# Nanobody replacements against Sparidae cystatin-B

Target, cystatin-B from Sparidae: MTEPKTMEGKPGGWSETRDADKETQWICDQVRSLVQRKTNKIYQEYRAVKYRSQVVAGTNYLLKVCVGGPSYIHLLVYQALPCYEGQLRLSGVQENKTQDEPLYPFVN

Starting nanobody, numbered sequentially like the target: QVQLQESGGGLVQPGGSLRLSCSASGSTFSKLYLGWYRQALGKQRELVANINTSGNTFYIDSVKGRFTISRDNAKNMVYLQMNSLKPEDTAVYFCNAFERGPYYGSGGGDYWGQGTQVTVSS

In silico complex, binder last:
Amino acid sequence: MTEPKTMEGKPGGWSETRDADKETQWICDQVRSLVQRKTNKIYQEYRAVKYRSQVVAGTNYLLKVCVGGPSYIHLLVYQALPCYEGQLRLSGVQENKTQDEPLYPFVN
Amino acid sequence: QVQLQESGGGLVQPGGSLRLSCSASGSTFSKLYLGWYRQALGKQRELVANINTSGNTFYIDSVKGRFTISRDNAKNMVYLQMNSLKPEDTAVYFCNAFERGPYYGSGGGDYWGQGTQVTVSS
Repeated sequence: MTEPKTMEGKPGGWSETRDADKETQWICDQVRSLVQRKTNKIYQEYRAVKYRSQVVAGTNYLLKVCVGGPSYIHLLVYQALPCYEGQLRLSGVQENKTQDEPLYPFVN
Repeated sequence: QVQLQESGGGLVQPGGSLRLSCSASGSTFSKLYLGWYRQALGKQRELVANINTSGNTFYIDSVKGRFTISRDNAKNMVYLQMNSLKPEDTAVYFCNAFERGPYYGSGGGDYWGQGTQVTVSS
């Protein structure tokens, strides 16, 4: 598990928006089947592009995923601490996002 | 409550084929997100294939090109056609249905069949 990233000085401890990397793509891949059943969609493209993180007892990830053409979704994913084996939980999905739409924390 | 019954499992030689069937009752079948999962002895249950309400499909890499999931909404059936079977495909296969609530998070249902054994052995 990589060390969580937070934005210095931001309320609530959420990081600034960063470019996705191999680890954030891996996180998205682990929850892909849950995302697809929740949205009732089978994505042909499923590529993480941006994310934010928040340190909790574990890490919350807020991820922007390209799902084909101009279409994006936002995912909220919790990763538990290593003492709980870093298990992932899909906390929410927002559909119909645009490329430039900011990553705002949400409750699903 | 959704009730699921699998059939079609059995013993087959490597390279052979089987067709699994699953009937569903107790809900509007056309609104179900359907899938097949498998559990080999001593292993965790894993996804094999999904099919959404529009008939779009998803497969894990190890079965792509060999397995085909399909649905027949008129008969309330979901199928898994398994071709070019390998010993590694030996497992109990479970039919799965997911029923979404009217609002996301309203407590949709996740339902499982009893499983059917598939054994691929020379």

All structures and binding outcomes here are computed predictions, not measurements.

## Round 1: Y33P+N56K

Following Y33P+N56K, the target is predicted to be bound far worse than by the starting design, the current lead. Binder Y33 in CDR1 rests against target Q36, R37, N40 and I42, and N56 in CDR2 against I42. The variant has no reliable pose. Proline removes a broad aromatic surface and lysine adds positive charge near a basic patch, so either could be responsible.

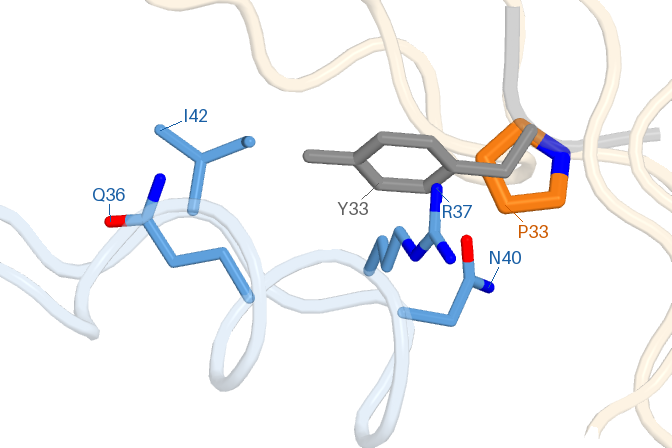
Y33P overlaid on the earlier pose near target Q36, R37, N40 and I42, with the old side chain gray, the new orange and target residues blue. Dashes in these pictures mark polar contacts in a single prediction; the text goes by what most predictions agree on, which may be fewer bonds.

## Round 2: F98Y+P102G

Once F98Y+P102G is made, the binder is expected to grip more loosely than the current lead. In CDR3, F98 lies against target R37, while P102 makes no lasting contact. The variant cannot be placed with confidence, and this pair alone cannot distinguish the added hydroxyl from a more flexible loop.

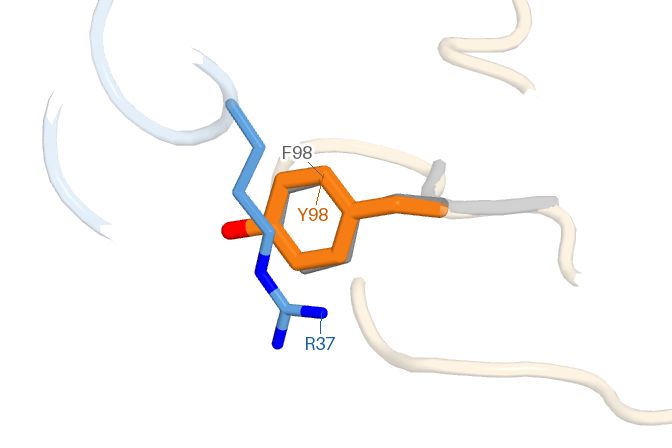
F98Y beside target R37.

## Round 3: F98Y

For predicted binding, F98Y alone is strongly detrimental. The ring's contact with target R37 gives way to an uncertain pose. Tyrosine differs only by a hydroxyl, which suggests that the site has no room or no hydrogen-bond partner for it.

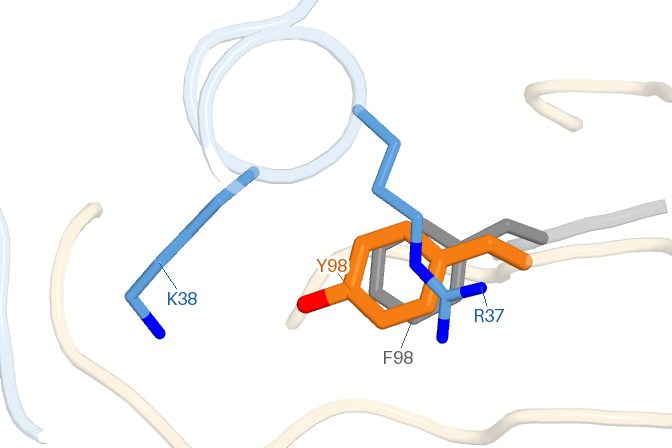
F98Y with target R37 and K38.

## Round 4: T28D+F98Y

In this model, T28D+F98Y appears to leave the binder much worse at binding. T28 in CDR1 has no stable target contact, and the variant again lacks a dependable pose. Added negative charge there does not make up for altering the ring beside target R37.

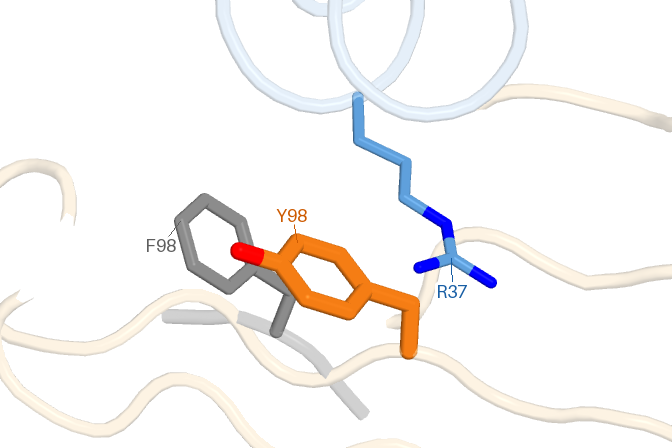
F98Y next to target R37.

## Round 5: Y33R+D110S

When Y33R+D110S is applied, modelled contact with the target should weaken sharply. Binder Y33 and the CDR3 residue D110 both meet target R37, the latter through a salt bridge. No clear binding mode remains. Adding a cation while removing an anion plausibly disfavors this basic surface.

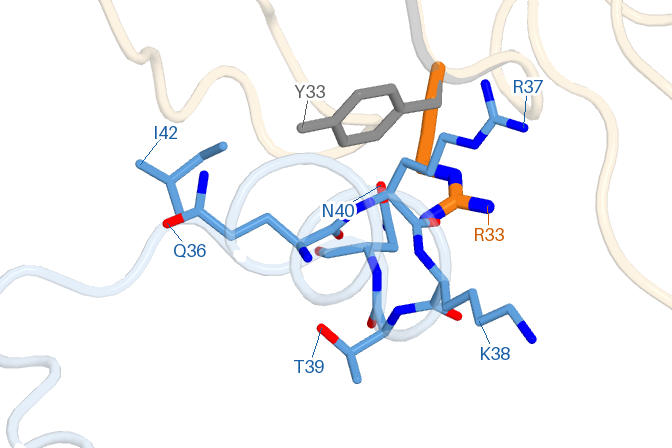
Y33R superimposed on the earlier pose, with target Q36 through N40 and I42.

## Round 6: N52F

N52F: a far worse predicted binder. N52 in CDR2 hydrogen-bonds to the backbone of target N40 and touches N40 and I42. Phenylalanine cannot supply that bond and is much bulkier, which probably explains why the pose becomes uncertain.

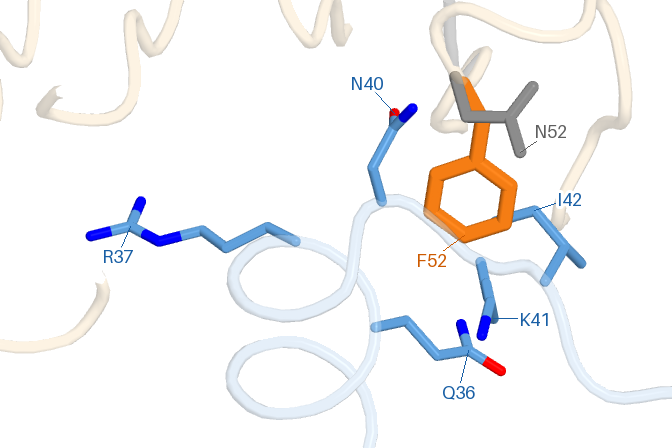
N52F overlaid on the earlier pose near target N40, K41 and I42.

## Round 7: F58I

Following F58I, the target is expected to be bound much worse than by the current lead. F58 in CDR2 spans target R32 and I42, whereas the variant finds no convincing placement. Hydrophobicity alone seems insufficient, perhaps because a flat ring suits both an arginine and an aliphatic neighbor.

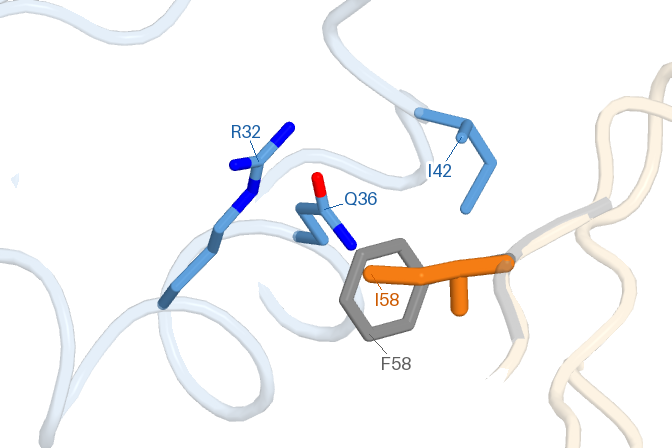
F58I superimposed on the earlier pose, with target R32, Q36 and I42.

## Round 8: Y33L+T53Y

Once Y33L+T53Y is made, the binder is predicted to grip far more loosely than the current lead. T53 in CDR2 hydrogen-bonds to target N40 through both backbone and side chain. The variant's pose is unresolved. Tyrosine may crowd N40, and leucine may cover less of the target than Y33 does.

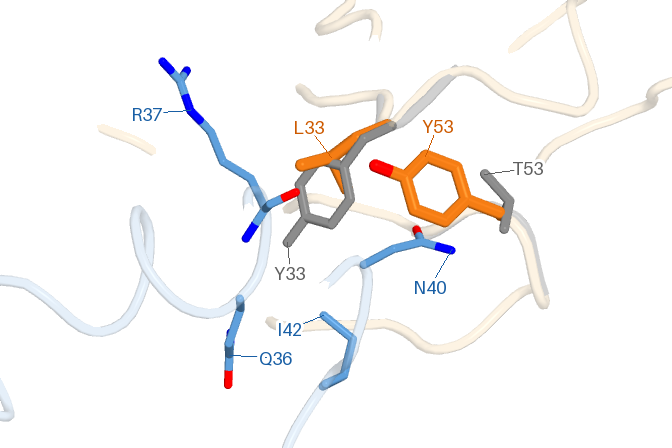
Y33L+T53Y overlaid on the earlier pose near target Q36, R37, N40 and I42.

## Round 9: N56V+T57Y

For modelled binding, N56V+T57Y is highly detrimental. Binder N56 contacts target I42, which T57 only grazes. Although more hydrophobic residues might seem suited to isoleucine, no trustworthy pose emerges, and the contacts do not explain why.

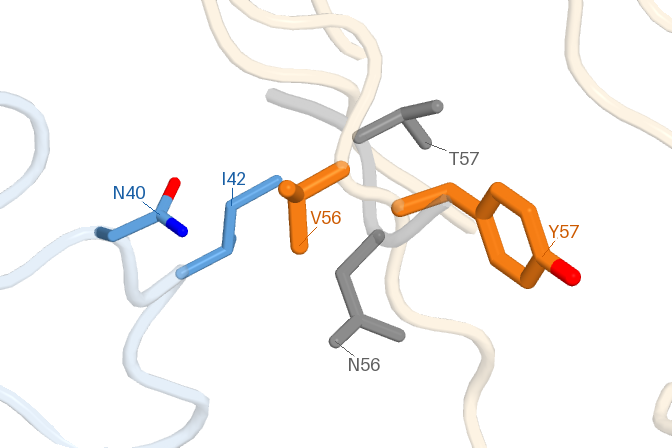
N56V+T57Y with target N40 and I42.

## Round 10: F98D

In this model, F98D appears to leave the binder far worse at binding. Aspartate could in principle pair with target R37, but the variant has no settled pose. Together with F98Y, this suggests that the position needs a nonpolar ring more than a polar partner for arginine.

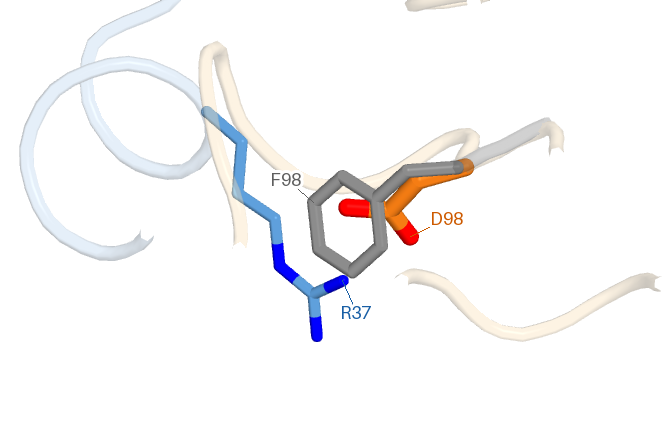
F98D superimposed on the earlier pose beside target R37.

## Round 11: N56E+P102G

When N56E+P102G is applied, predicted contact with the target should strengthen greatly, and the variant becomes the current lead. Binder E56 leans on target I42 as N56 did, and G102, like proline, makes no persistent contact, so these contacts do not explain the gain. Glutamate may complement the basic patch at a distance, or glycine may relax CDR3. Neither is tested alone, and P102G did not rescue F98Y.

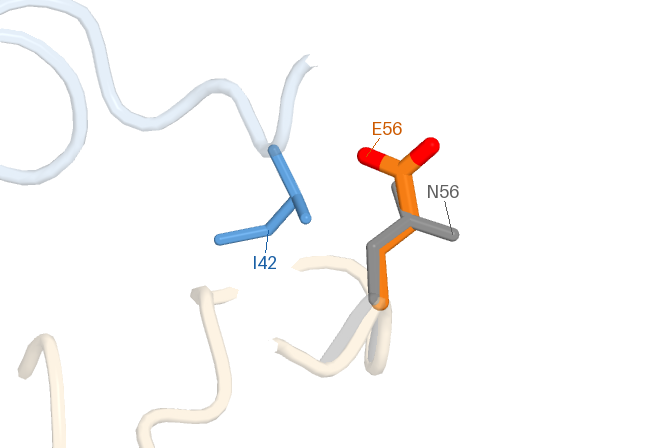
N56E beside target I42.

## Round 12: T53G+F58M

T53G+F58M: a much worse predicted binder than the current lead, which now carries N56E+P102G. Glycine removes the hydroxyl that bonds to target N40, and methionine replaces the ring between target R32 and I42. Either loss could account for the poorly defined pose.

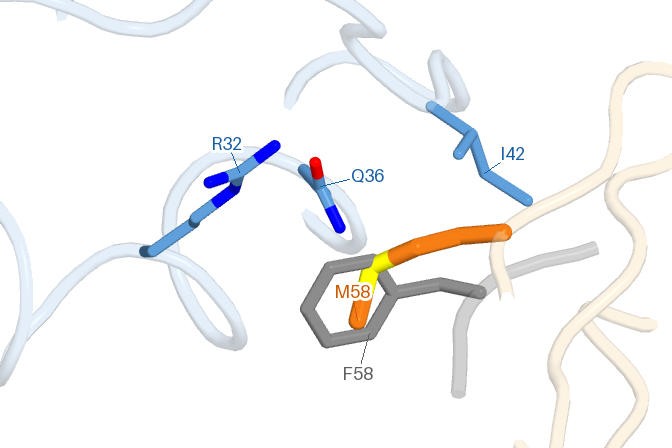
F58M with target R32, Q36 and I42.

## Round 13: R100H

Following R100H, the target is predicted to be bound better than by the current lead, and this replacement is kept too. In the preceding design, R100 in CDR3 rests against target N40; H100 instead hydrogen-bonds to the backbone of target R37. The new bond and reduced positive charge may outweigh the accompanying loss of binder Y33's contacts with N40 and I42.

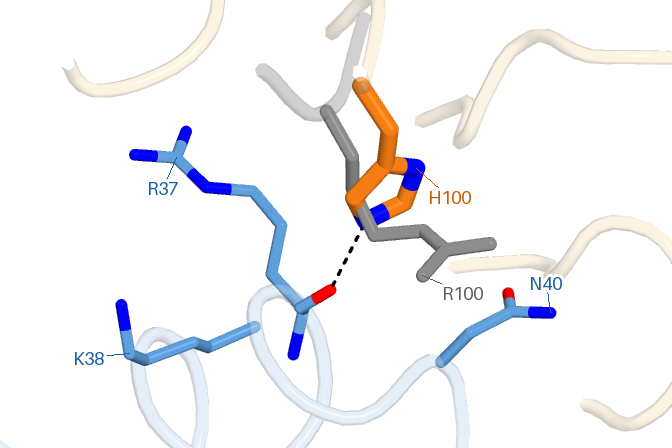
R100H with target R37, K38 and N40.

## Round 14: F58M

Once F58M is made alone, the binder is expected to grip far more loosely than the current lead. M58 still touches target I42 but loses R32, and binder N52 also loses contact with I42. As with F58I, an aliphatic side chain seems a poor substitute for the ring.

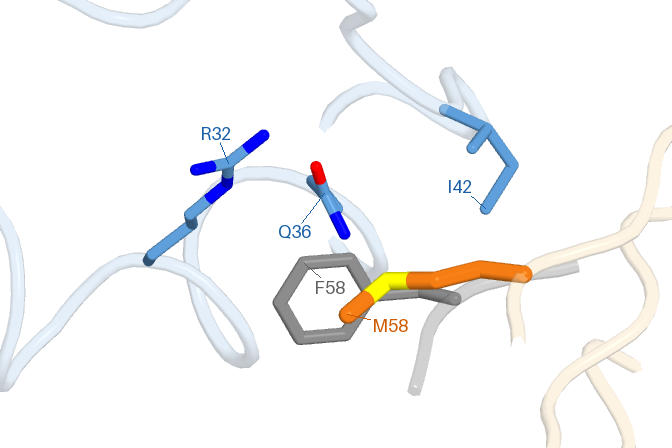
F58M near target R32, Q36 and I42.

## Round 15: Y33F+N52M

For computed binding, Y33F+N52M is severely detrimental. Binder Y33 now lies against target Q36 and R37, while N52 still bonds to the N40 backbone. The variant has no credible pose. Losing the amide fits the N52F result, but the missing tyrosine hydroxyl may also matter.

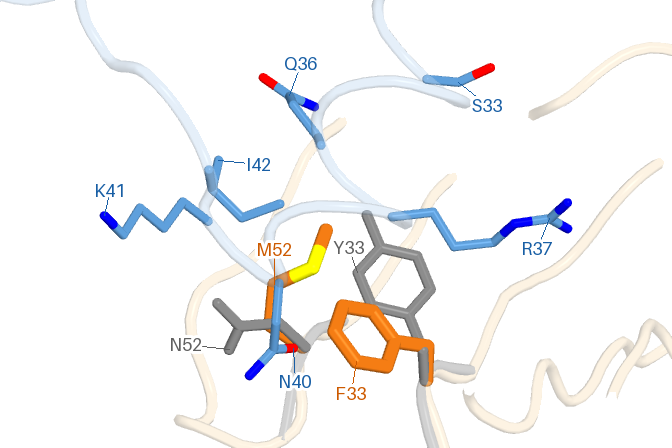
Y33F+N52M overlaid on the earlier pose near target Q36, R37, N40 and I42.

## Round 16: N50Y+T53I

In this model, N50Y+T53I appears to leave the binder much worse at binding. N50 in CDR2 only brushes target S33, while T53 bonds to target N40. The variant's placement is uncertain. Tyrosine may be too large at position 50, and isoleucine lacks threonine's hydroxyl.

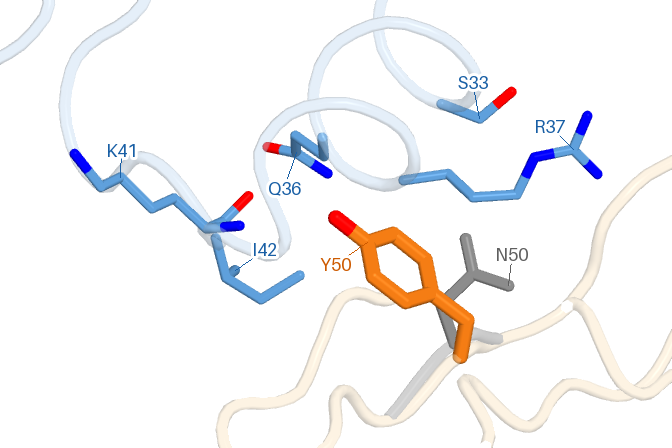
N50Y superimposed on the earlier pose near target S33, Q36 and R37.

## Final design: N56E+P102G+R100H

The best design overall has a confidently modelled interface and is predicted to bind far better than the start.

Final sequence: QVQLQESGGGLVQPGGSLRLSCSASGSTFSKLYLGWYRQALGKQRELVANINTSGETFYIDSVKGRFTISRDNAKNMVYLQMNSLKPEDTAVYFCNAFEHGGYYGSGGGDYWGQGTQVTVSS

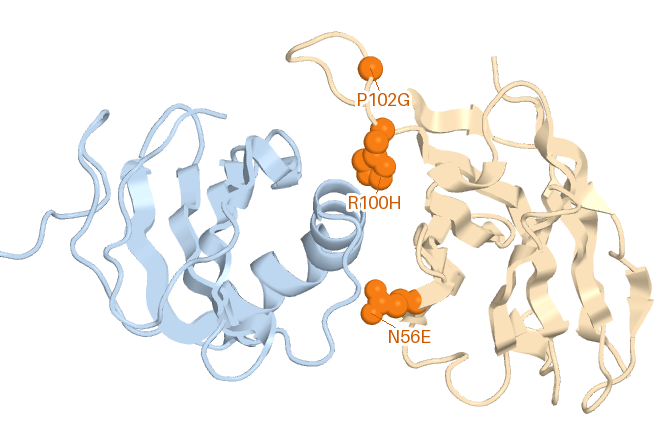
The final complex, with the target pale blue, the binder pale orange and side chains differing from the start as orange spheres.

## What the target favors

The predictions favor a binder that covers target helix residues R32, Q36 and R37 and the adjoining loop at N40 and I42. Around R37, they favor a nonpolar ring at binder position 98, an acidic salt-bridge partner at 110 and histidine at 100 to bond to the backbone. Y33 supplies aromatic surface against Q36 and R37. The loop is met by small hydrogen-bonding residues, N52 and T53, at N40, while F58 bridges R32 and I42. E56 and G102 are supported only as a pair.

The clearest things to avoid, judging from single replacements, are tyrosine or aspartate at 98, isoleucine or methionine at 58, and phenylalanine at 52. Changes at 33, 53 and 110 also accompany weaker predicted binding, but only in combinations. Both predicted gains lower the binder's net charge, which may suit this basic site, though not at the expense of an aromatic contact, as F98D suggests.